An exposed surface rich in charged side chains poses a hard chemical problem: a binder must displace water from groups that are already well solvated, and repay that cost with hydrogen bonds, salt bridges and close packing. Here that surface belongs to a winged helix-turn-helix transcriptional regulator from Actinomycetes.

Target: MIDPESAVPVYKQVARALRERIDDGRLQPGRPLPSELHLQQEFGVARDTVRRAIGHLAELGLVHTVPGRGTFVRAGHHVIDARPGMRVFARKASEAERARFDLSEGAFMLVAEAAGGEVEAWPAESAEVRIPE

Starting nanobody: QVQLQESGGGLVQPGGSLRLSCAASGRTDNIAYSSWFRQAPGKEREFVAVARNEDGRTFYADSVQGRFTVSRDDAKNTVYLQMNSLKPEDTAVYYCAIKQRIGSLLLGRYWGQGTQVTVSS

Predicted complex (target, then binder):
């Protein structure tokens, strides 16, 4: 809840609320934040306040903004639990994936394809395949 | 080193109820967040519910608000998801997840293997 009379600036209160959602999983790694307009409406604050809050999160290394595409929660370490029948392989990241995950040119995605056809791709530099005991 | 085991999934008719359990074992001290996610065929895994250990607050996805309840039994290191008024749209594999915190350091999320919930008439 935003308290305009708090000693904590409003933009930091918005940033804290978003940080909490990142921490508890409501905002998932590699996924976009809600739009600036949605955040303005949700928190009852001006666009500049939302932009300052996002900037603060970016300074903390929690999000990054891609012009024309939005702001994304930074991806951290990701574990893929291997199962029988799963295919795991690498491929070059697309331009969109490099923007989404803030990757250098030439970066690779690690791709896991389950026997049922479900596909998951994650930056290889921060992915792990775990073979269950 | 945490192991999570979900149970309680199954086939249920629309309007029915199920209770999922997630038992944690191994190094289970300092759990900060206990949560449920779900993944339907052809869709991305989505958030369902979380219980925060520090203040006991719970949060829910809009699609399940008022129908699902997350709770914890600290003595058993178990988190529950009570699912009422189930709809066909709730059909998915449900995953338990936890995050641990040591001081100010938030550790990576551990995942269970999932339990299938199918809602059909």
């Amino acid at each position: 809840m935003i308290d305009p009379e708090s000693a904590v600036p409003v933009y930091k209160q918005v940033a804290r609320a978003l940080r909490e959602r990142i921490d508890d999983g409501r905002l998932q790694p590699g996924r976009p934040l809600p739009s600036e307009l949605h955040l303005q409406q949700e928190f009852g604050v001006a666009r500049d306040t939302v932009r300052r809050a996002i900037g603060h999160l970016a300074e903390l290394g929690l999000v990054h903004t891609v012009p024309g595409r939005g702001t994304f929660v930074r991806a951290g370490h990701h574990v893929i639990d291997a199962r029988p029948g799963m295919r795991v392989f690498a491929r070059k990241a697309s331009e969109a994936e490099r923007a989404r995950f803030d990757l250098s040119e030439g970066a690779f995605m690690l791709v896991a394809e389950a026997a049922g056809g479900e596909v998951e791709a994650w930056p290889a530099e921060s992915a792990e395949v775990r073979i269950p005991e | 080193q945490v192991q999570l085991q979900e149970s309680g999934g199954g086939l249920v008719q629309p309007g029915g109820s199920l209770r999922l359990s997630c038992a944690a074992s191994g190094r289970t001290d300092n759990i900060a967040y206990s949560s449920w996610f779900r993944q339907a065929p052809g869709k991305e895994r989505e958030f369902v519910a979380v219980a925060r250990n520090e203040d006991g607050r719970t949060f829910y996805a809009d699609s399940v608000q008022g129908r699902f309840t997350v709770s914890r039994d600290d003595a058993k290191n178990t988190v529950y998801l009570q699912m009422n008024s189930l709809k066909p749209e709730d059909t998915a594999v449900y995953y338990c997840a936890i995050k641990q915190r040591i001081g100010s350091l938030l550790l990576g999320r551990y995942w269970g293997q999932g339990t299938q919930v199918t809602v059909s008439s």

All structures and binding outcomes below are computer predictions, not measurements. Numbering is sequential along each chain rather than by an antibody scheme, and residues belong to the binder unless marked as the target's. Each trial mutates the reference, the best design so far, beginning with the starting nanobody.

## Trial 1: L105G and G108I

Neither L105 nor G108, both in CDR3, holds a steady target contact. The double mutant ranks lower. The new residues also make no lasting contact, but the pose shifts, separating F37 from target G25 and L106 from target D23. Moving a glycine may alter the loop's preferred shape.

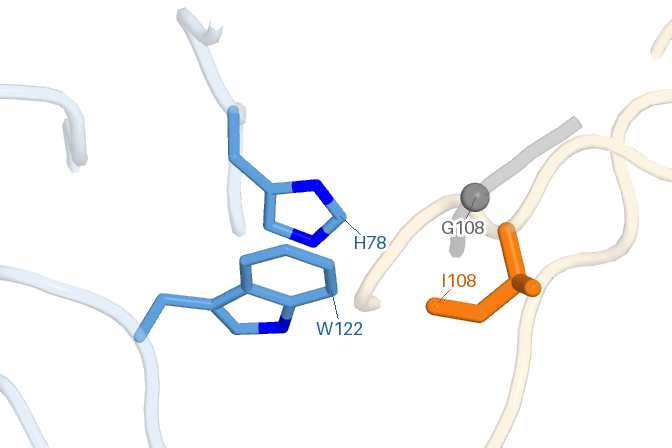
G108I near target H78 and W122, with the old binder laid onto the new pose (old side chain gray, new orange, target blue). Here and below, any dashes link polar atoms that lie close in one sampled model; only those that persist from model to model count as bonds in the text.

## Trial 2: L105G and L106S

L105G is now paired with serine in place of L106, which lies against target D23. Predicted affinity decreases. S106 leaves that contact, and R109 loses its hydrogen bond to the target D23 backbone. K99 settles against the same aspartate, apparently without making up the loss.

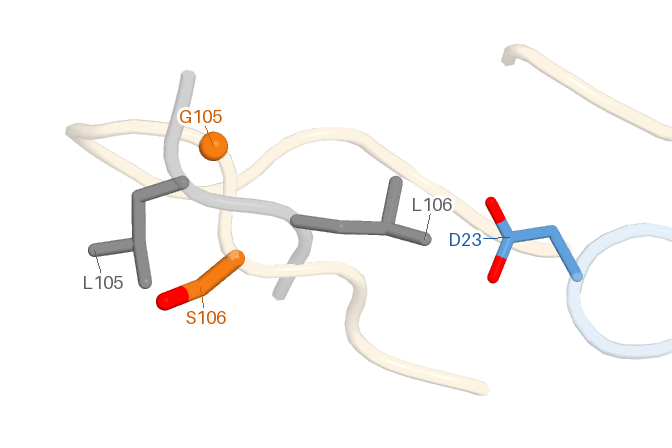
L106S and L105G with target D23.

## Trial 3: R109K

Lysine replaces the CDR3 arginine that hydrogen-bonds to the backbone of target D23. The mutant underperforms in silico. K109 finds no steady partner, suggesting that positive charge alone cannot replace the reach and geometry of the guanidinium group.

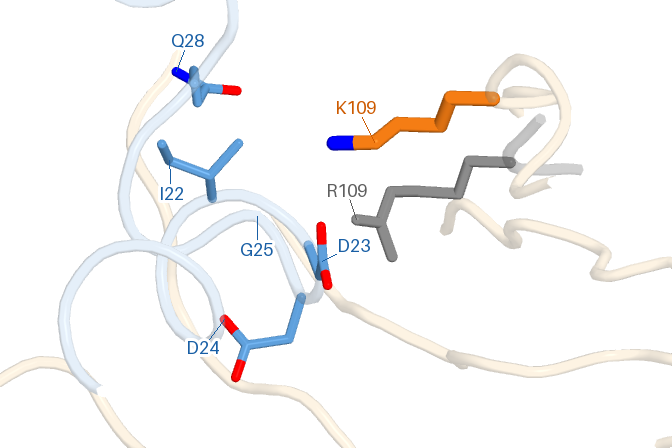
R109K with target I22, D23, D24, G25 and Q28.

## Trial 4: S35N and L105G

S35 in CDR1, like L105, has no stable target contact. Predicted affinity increases, and both mutations enter the reference. N35 hydrogen-bonds to the backbone of target D24, while R52 gains a salt bridge to that residue. The longer amide plausibly spans a gap that serine cannot, although its effect is not separated from L105G.

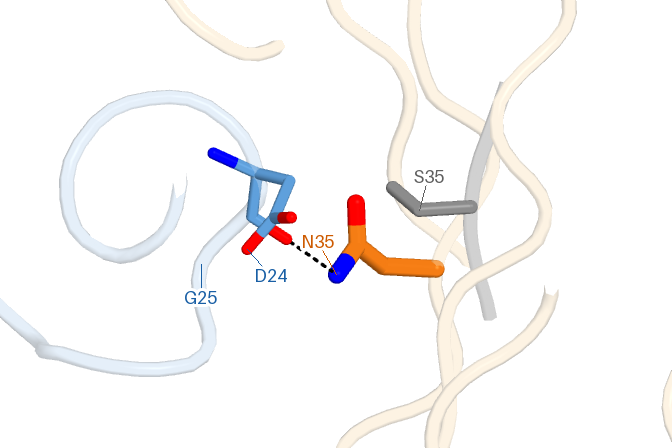
S35N with target D24 and G25.

## Trial 5: L106S

This mutation alone removes the leucine resting on target D23. It is predicted to be tolerated, ranking about level, and the reference stays. The packing and the R109 hydrogen bond disappear as in trial 2. The added contacts to target D24 may make them dispensable here.

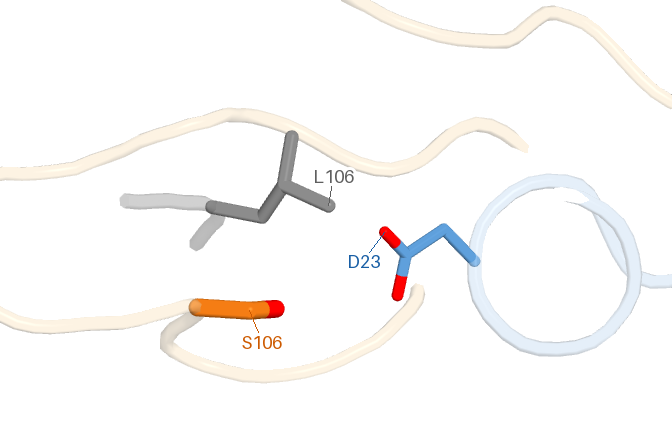
L106S with target D23.

## Trial 6: Y33F and L106A

Y33 in CDR1 covers target D23 and D24, and L106 also touches target D23. Together the mutations rank lower. F33 keeps the ring contacts, but A106 loses its packing, R109 its hydrogen bond, and R52 its salt bridge to target E20. These losses may add up, though neither mutation can be singled out.

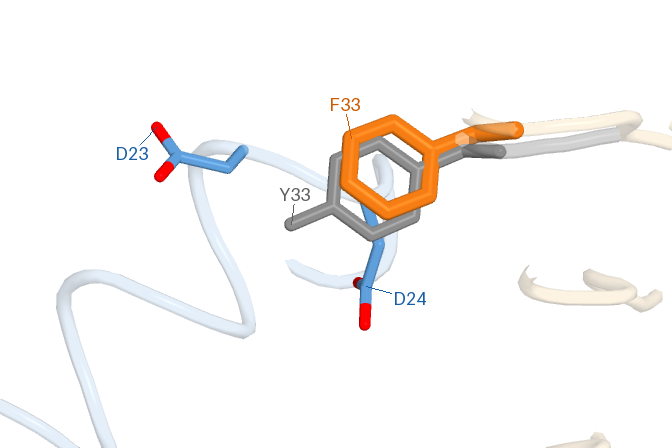
Y33F with target D23 and D24.

## Trial 7: F59D and L106V

F59 in CDR2 sits against target R26, and L106 against target D23. The pair is predicted to be severely damaging. No reliable pose emerges, so new contacts cannot be read. Loss of the aromatic face beside the arginine is one possible cause.

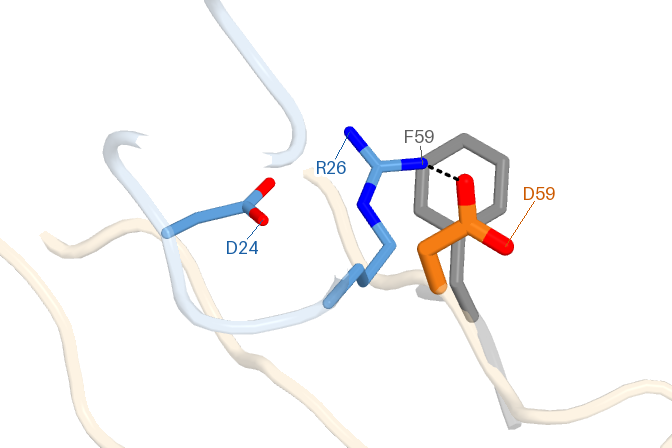
F59D with target D24 and R26.

## Trial 8: Y33F and R109W

The ring over target D23 and D24 again loses its hydroxyl, while tryptophan replaces the arginine bonded to the target D23 backbone. This design outperforms the reference in silico and replaces it. F33 retains its contacts, and W109 lies against target D24 and G25. F47 gains a backbone hydrogen bond with target Q28, and R57 takes over from R52 in pairing with target E20. A flat indole may suit the backbone exposed at a glycine, but the gain belongs to the pair.

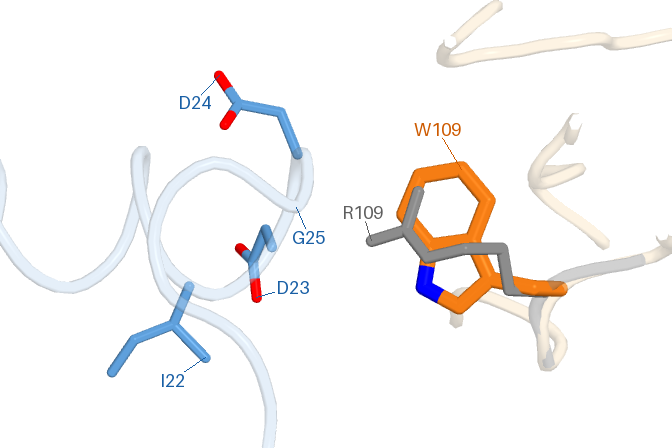
R109W with target I22, D23, D24 and G25.

## Trial 9: F33W and R57K

F33 covers target D23 and D24, and R57 in CDR2 forms the salt bridge to target E20. Predicted affinity decreases sharply. W33 keeps the packing and hydrogen-bonds to the target D23 backbone, but K99 loses its own bond there. K57 lets go of target E20, which pairs with R52 again. The larger ring or shorter cation may unsettle this polar network.

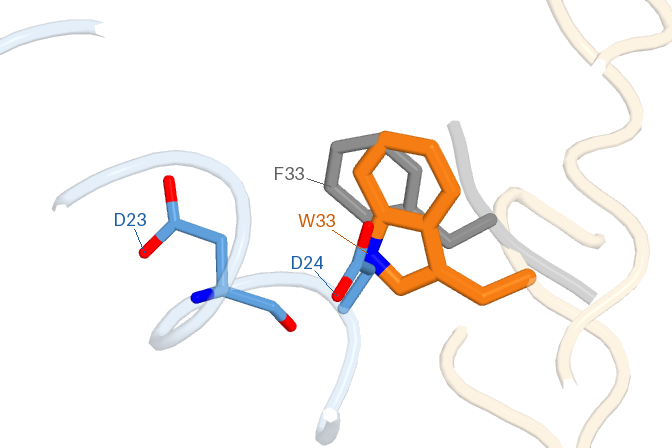
F33W with target D23 and D24.

## Trial 10: F33A and V50R

Both F33 and CDR2 residue V50 touch target D24, with F33 also reaching target D23. The variant ranks far lower and has no dependable pose. Removing a ring and crowding in a long arginine could each spoil the fit, even beside acidic residues.

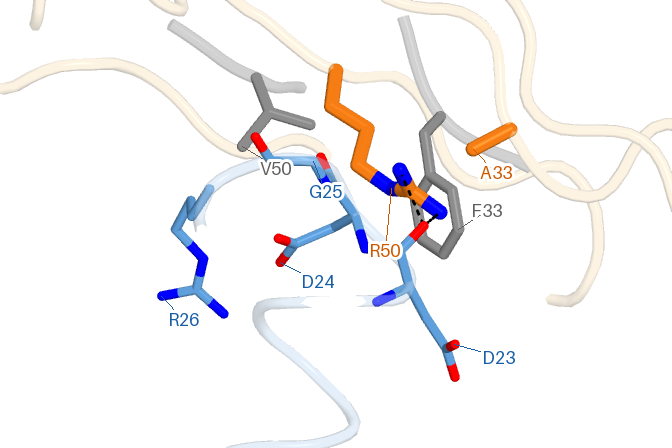
V50R and F33A with target D23, D24, G25 and R26.

## Trial 11: N35K

Lysine replaces the amide bonded to the target D24 backbone. In silico, it underperforms by a wide margin. K35 only grazes target D24 and G25, W109 parts from target G25, and F47 loses its bond with target Q28. The position seems to suit a compact hydrogen-bonding group better than a long cation.

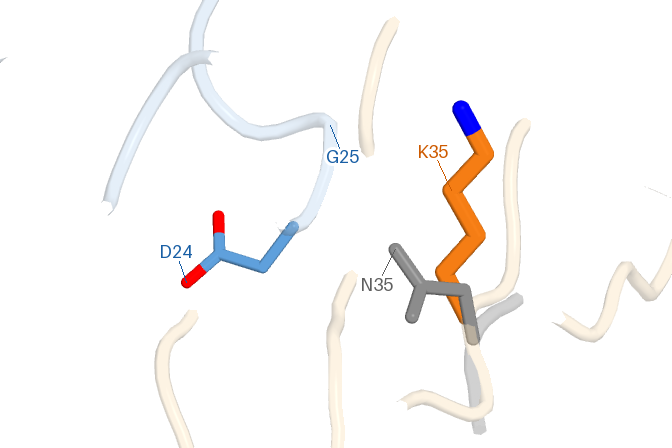
N35K with target D24 and G25.

## Trial 12: A32V

A32 in CDR1 makes no sustained target contact. The valine mutant ranks higher and becomes the reference. V32 also stays off the target, but the pose shifts: F37 meets target G25, and E54 pairs with target R130 while nearing the like-charged target D81. Contacts of Q39, E44 and F47 with target E118, R100 and Q28, respectively, lapse. The effect is presumably indirect, perhaps through loop packing.

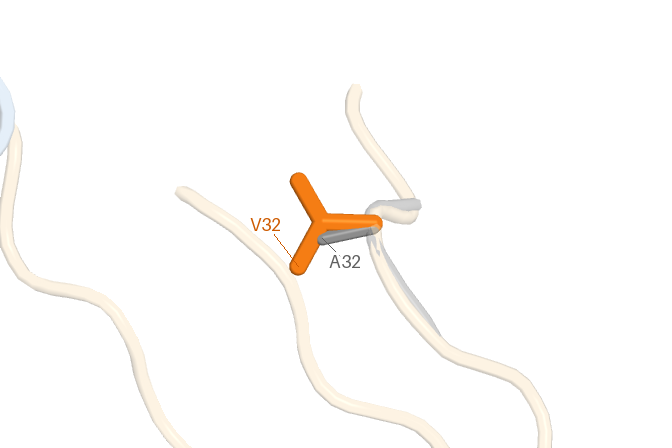
A32V, with the old binder laid onto the new pose and no target residue close enough to draw.

## Trial 13: R52F and L106S

R52 in CDR2 pairs with target D24 but sits near the positive target R26. L106 by now rests on target H78, E120 and W122. Predicted affinity decreases. In a shifted pose, F52 touches target D24, S106 is disengaged, and V50 and R45 lose contacts with target D24 and Q28, respectively. Relieving repulsion and gaining framework contacts apparently do not repay the losses.

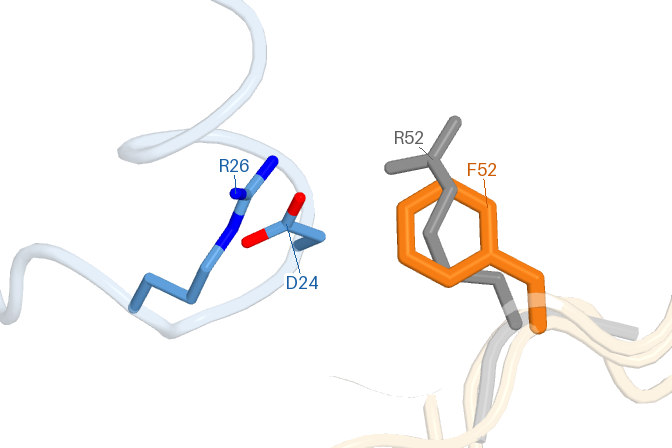
R52F with target D24 and R26, the old binder laid onto the new pose.

## Trial 14: F59D

Aspartate replaces the ring against target R26, this time as a single mutation. It is predicted to be damaging. D59 touches target R26 and forms a salt bridge with it, but also approaches target D24, and V50 loses contact with both. Repulsion and poorer packing likely outweigh the new ion pair.

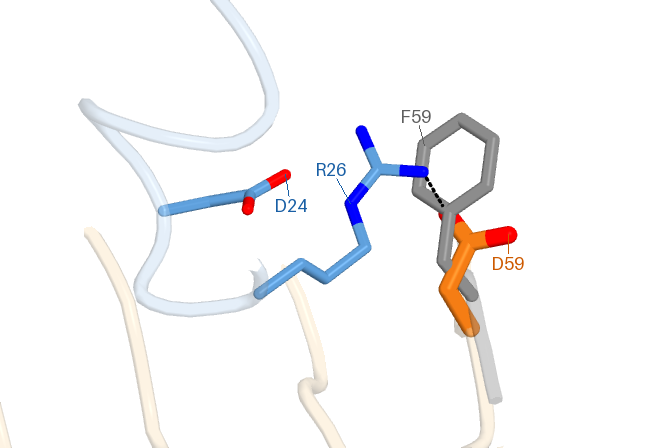
F59D with target D24 and R26.

## Trial 15: F33Y and G108I

The hydroxyl returns to the ring over target D23 and D24, and isoleucine replaces G108, which has no steady contact. The combination is predicted to be advantageous and is carried forward. Y33 keeps the same partners, I108 gains none, and E54 withdraws from target D81 and R130. These contacts do not clearly explain the gain. G108I was also part of the lower-ranked trial 1, so context may matter.

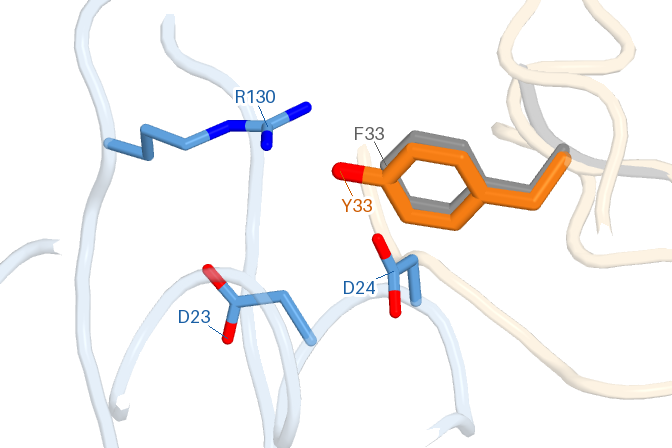
F33Y with target D23, D24 and R130.

## Trial 16: G105Y and L106E

G105 makes a backbone-to-backbone hydrogen bond with target D81, and L106 lies against target E120 and W122. The mutant ranks much lower. Y105 preserves the bond and reaches target M86, but E106 places a negative charge beside target E120. S104 loses its hold on that glutamate, and L107 its backbone bond to target V79. Repulsion plausibly loosens CDR3, though the tyrosine's bulk may contribute.

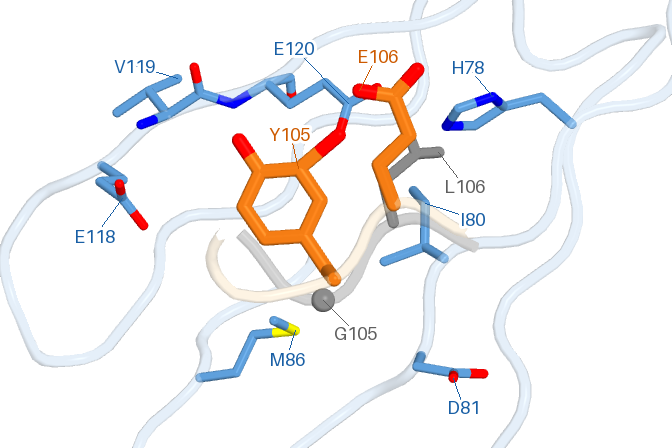
G105Y and L106E with target residues including H78, D81, M86 and E120.

## The resulting design

The best design comes from trial 15 and carries A32V, S35N, L105G, G108I and R109W. It ranks far higher than the start, with a confidently predicted interface.

Final sequence: QVQLQESGGGLVQPGGSLRLSCAASGRTDNIVYSNWFRQAPGKEREFVAVARNEDGRTFYADSVQGRFTVSRDDAKNTVYLQMNSLKPEDTAVYYCAIKQRIGSGLLIWYWGQGTQVTVSS

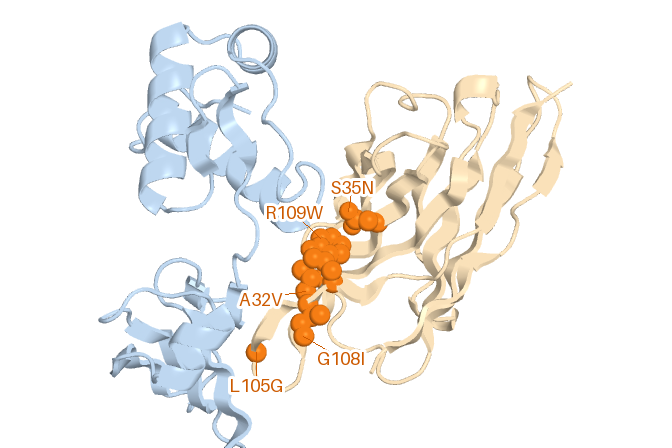
The final complex, with the target pale blue, the binder pale orange and side chains that differ from the start as orange spheres.

## What the target favors

Around target D23 to R26, the predictions favor aromatic packing and well-placed polar groups: tyrosine or phenylalanine at binder position 33, asparagine at 35, phenylalanine at 59 and tryptophan at 109. A compact V50 packs alongside, R52 and R57 pair with target D24 and E20, and framework residues F37, E44, R45 and F47 hold the adjoining target loop.

Along the target's strands, the favored CDR3 uses the backbones of G105 and L107 to bond with target D81 and V79, and sets hydrophobic L106 against target E120 and W122. Valine at 32 improves predicted affinity without steady contact.

The predictions disfavor adding charge merely to complement a neighbor, as with lysine at 35 or aspartate at 59. Paired mutations also counsel caution with arginine at 50, glutamate at 106, alanine or tryptophan at 33, and loss of the arginines at 52 and 57.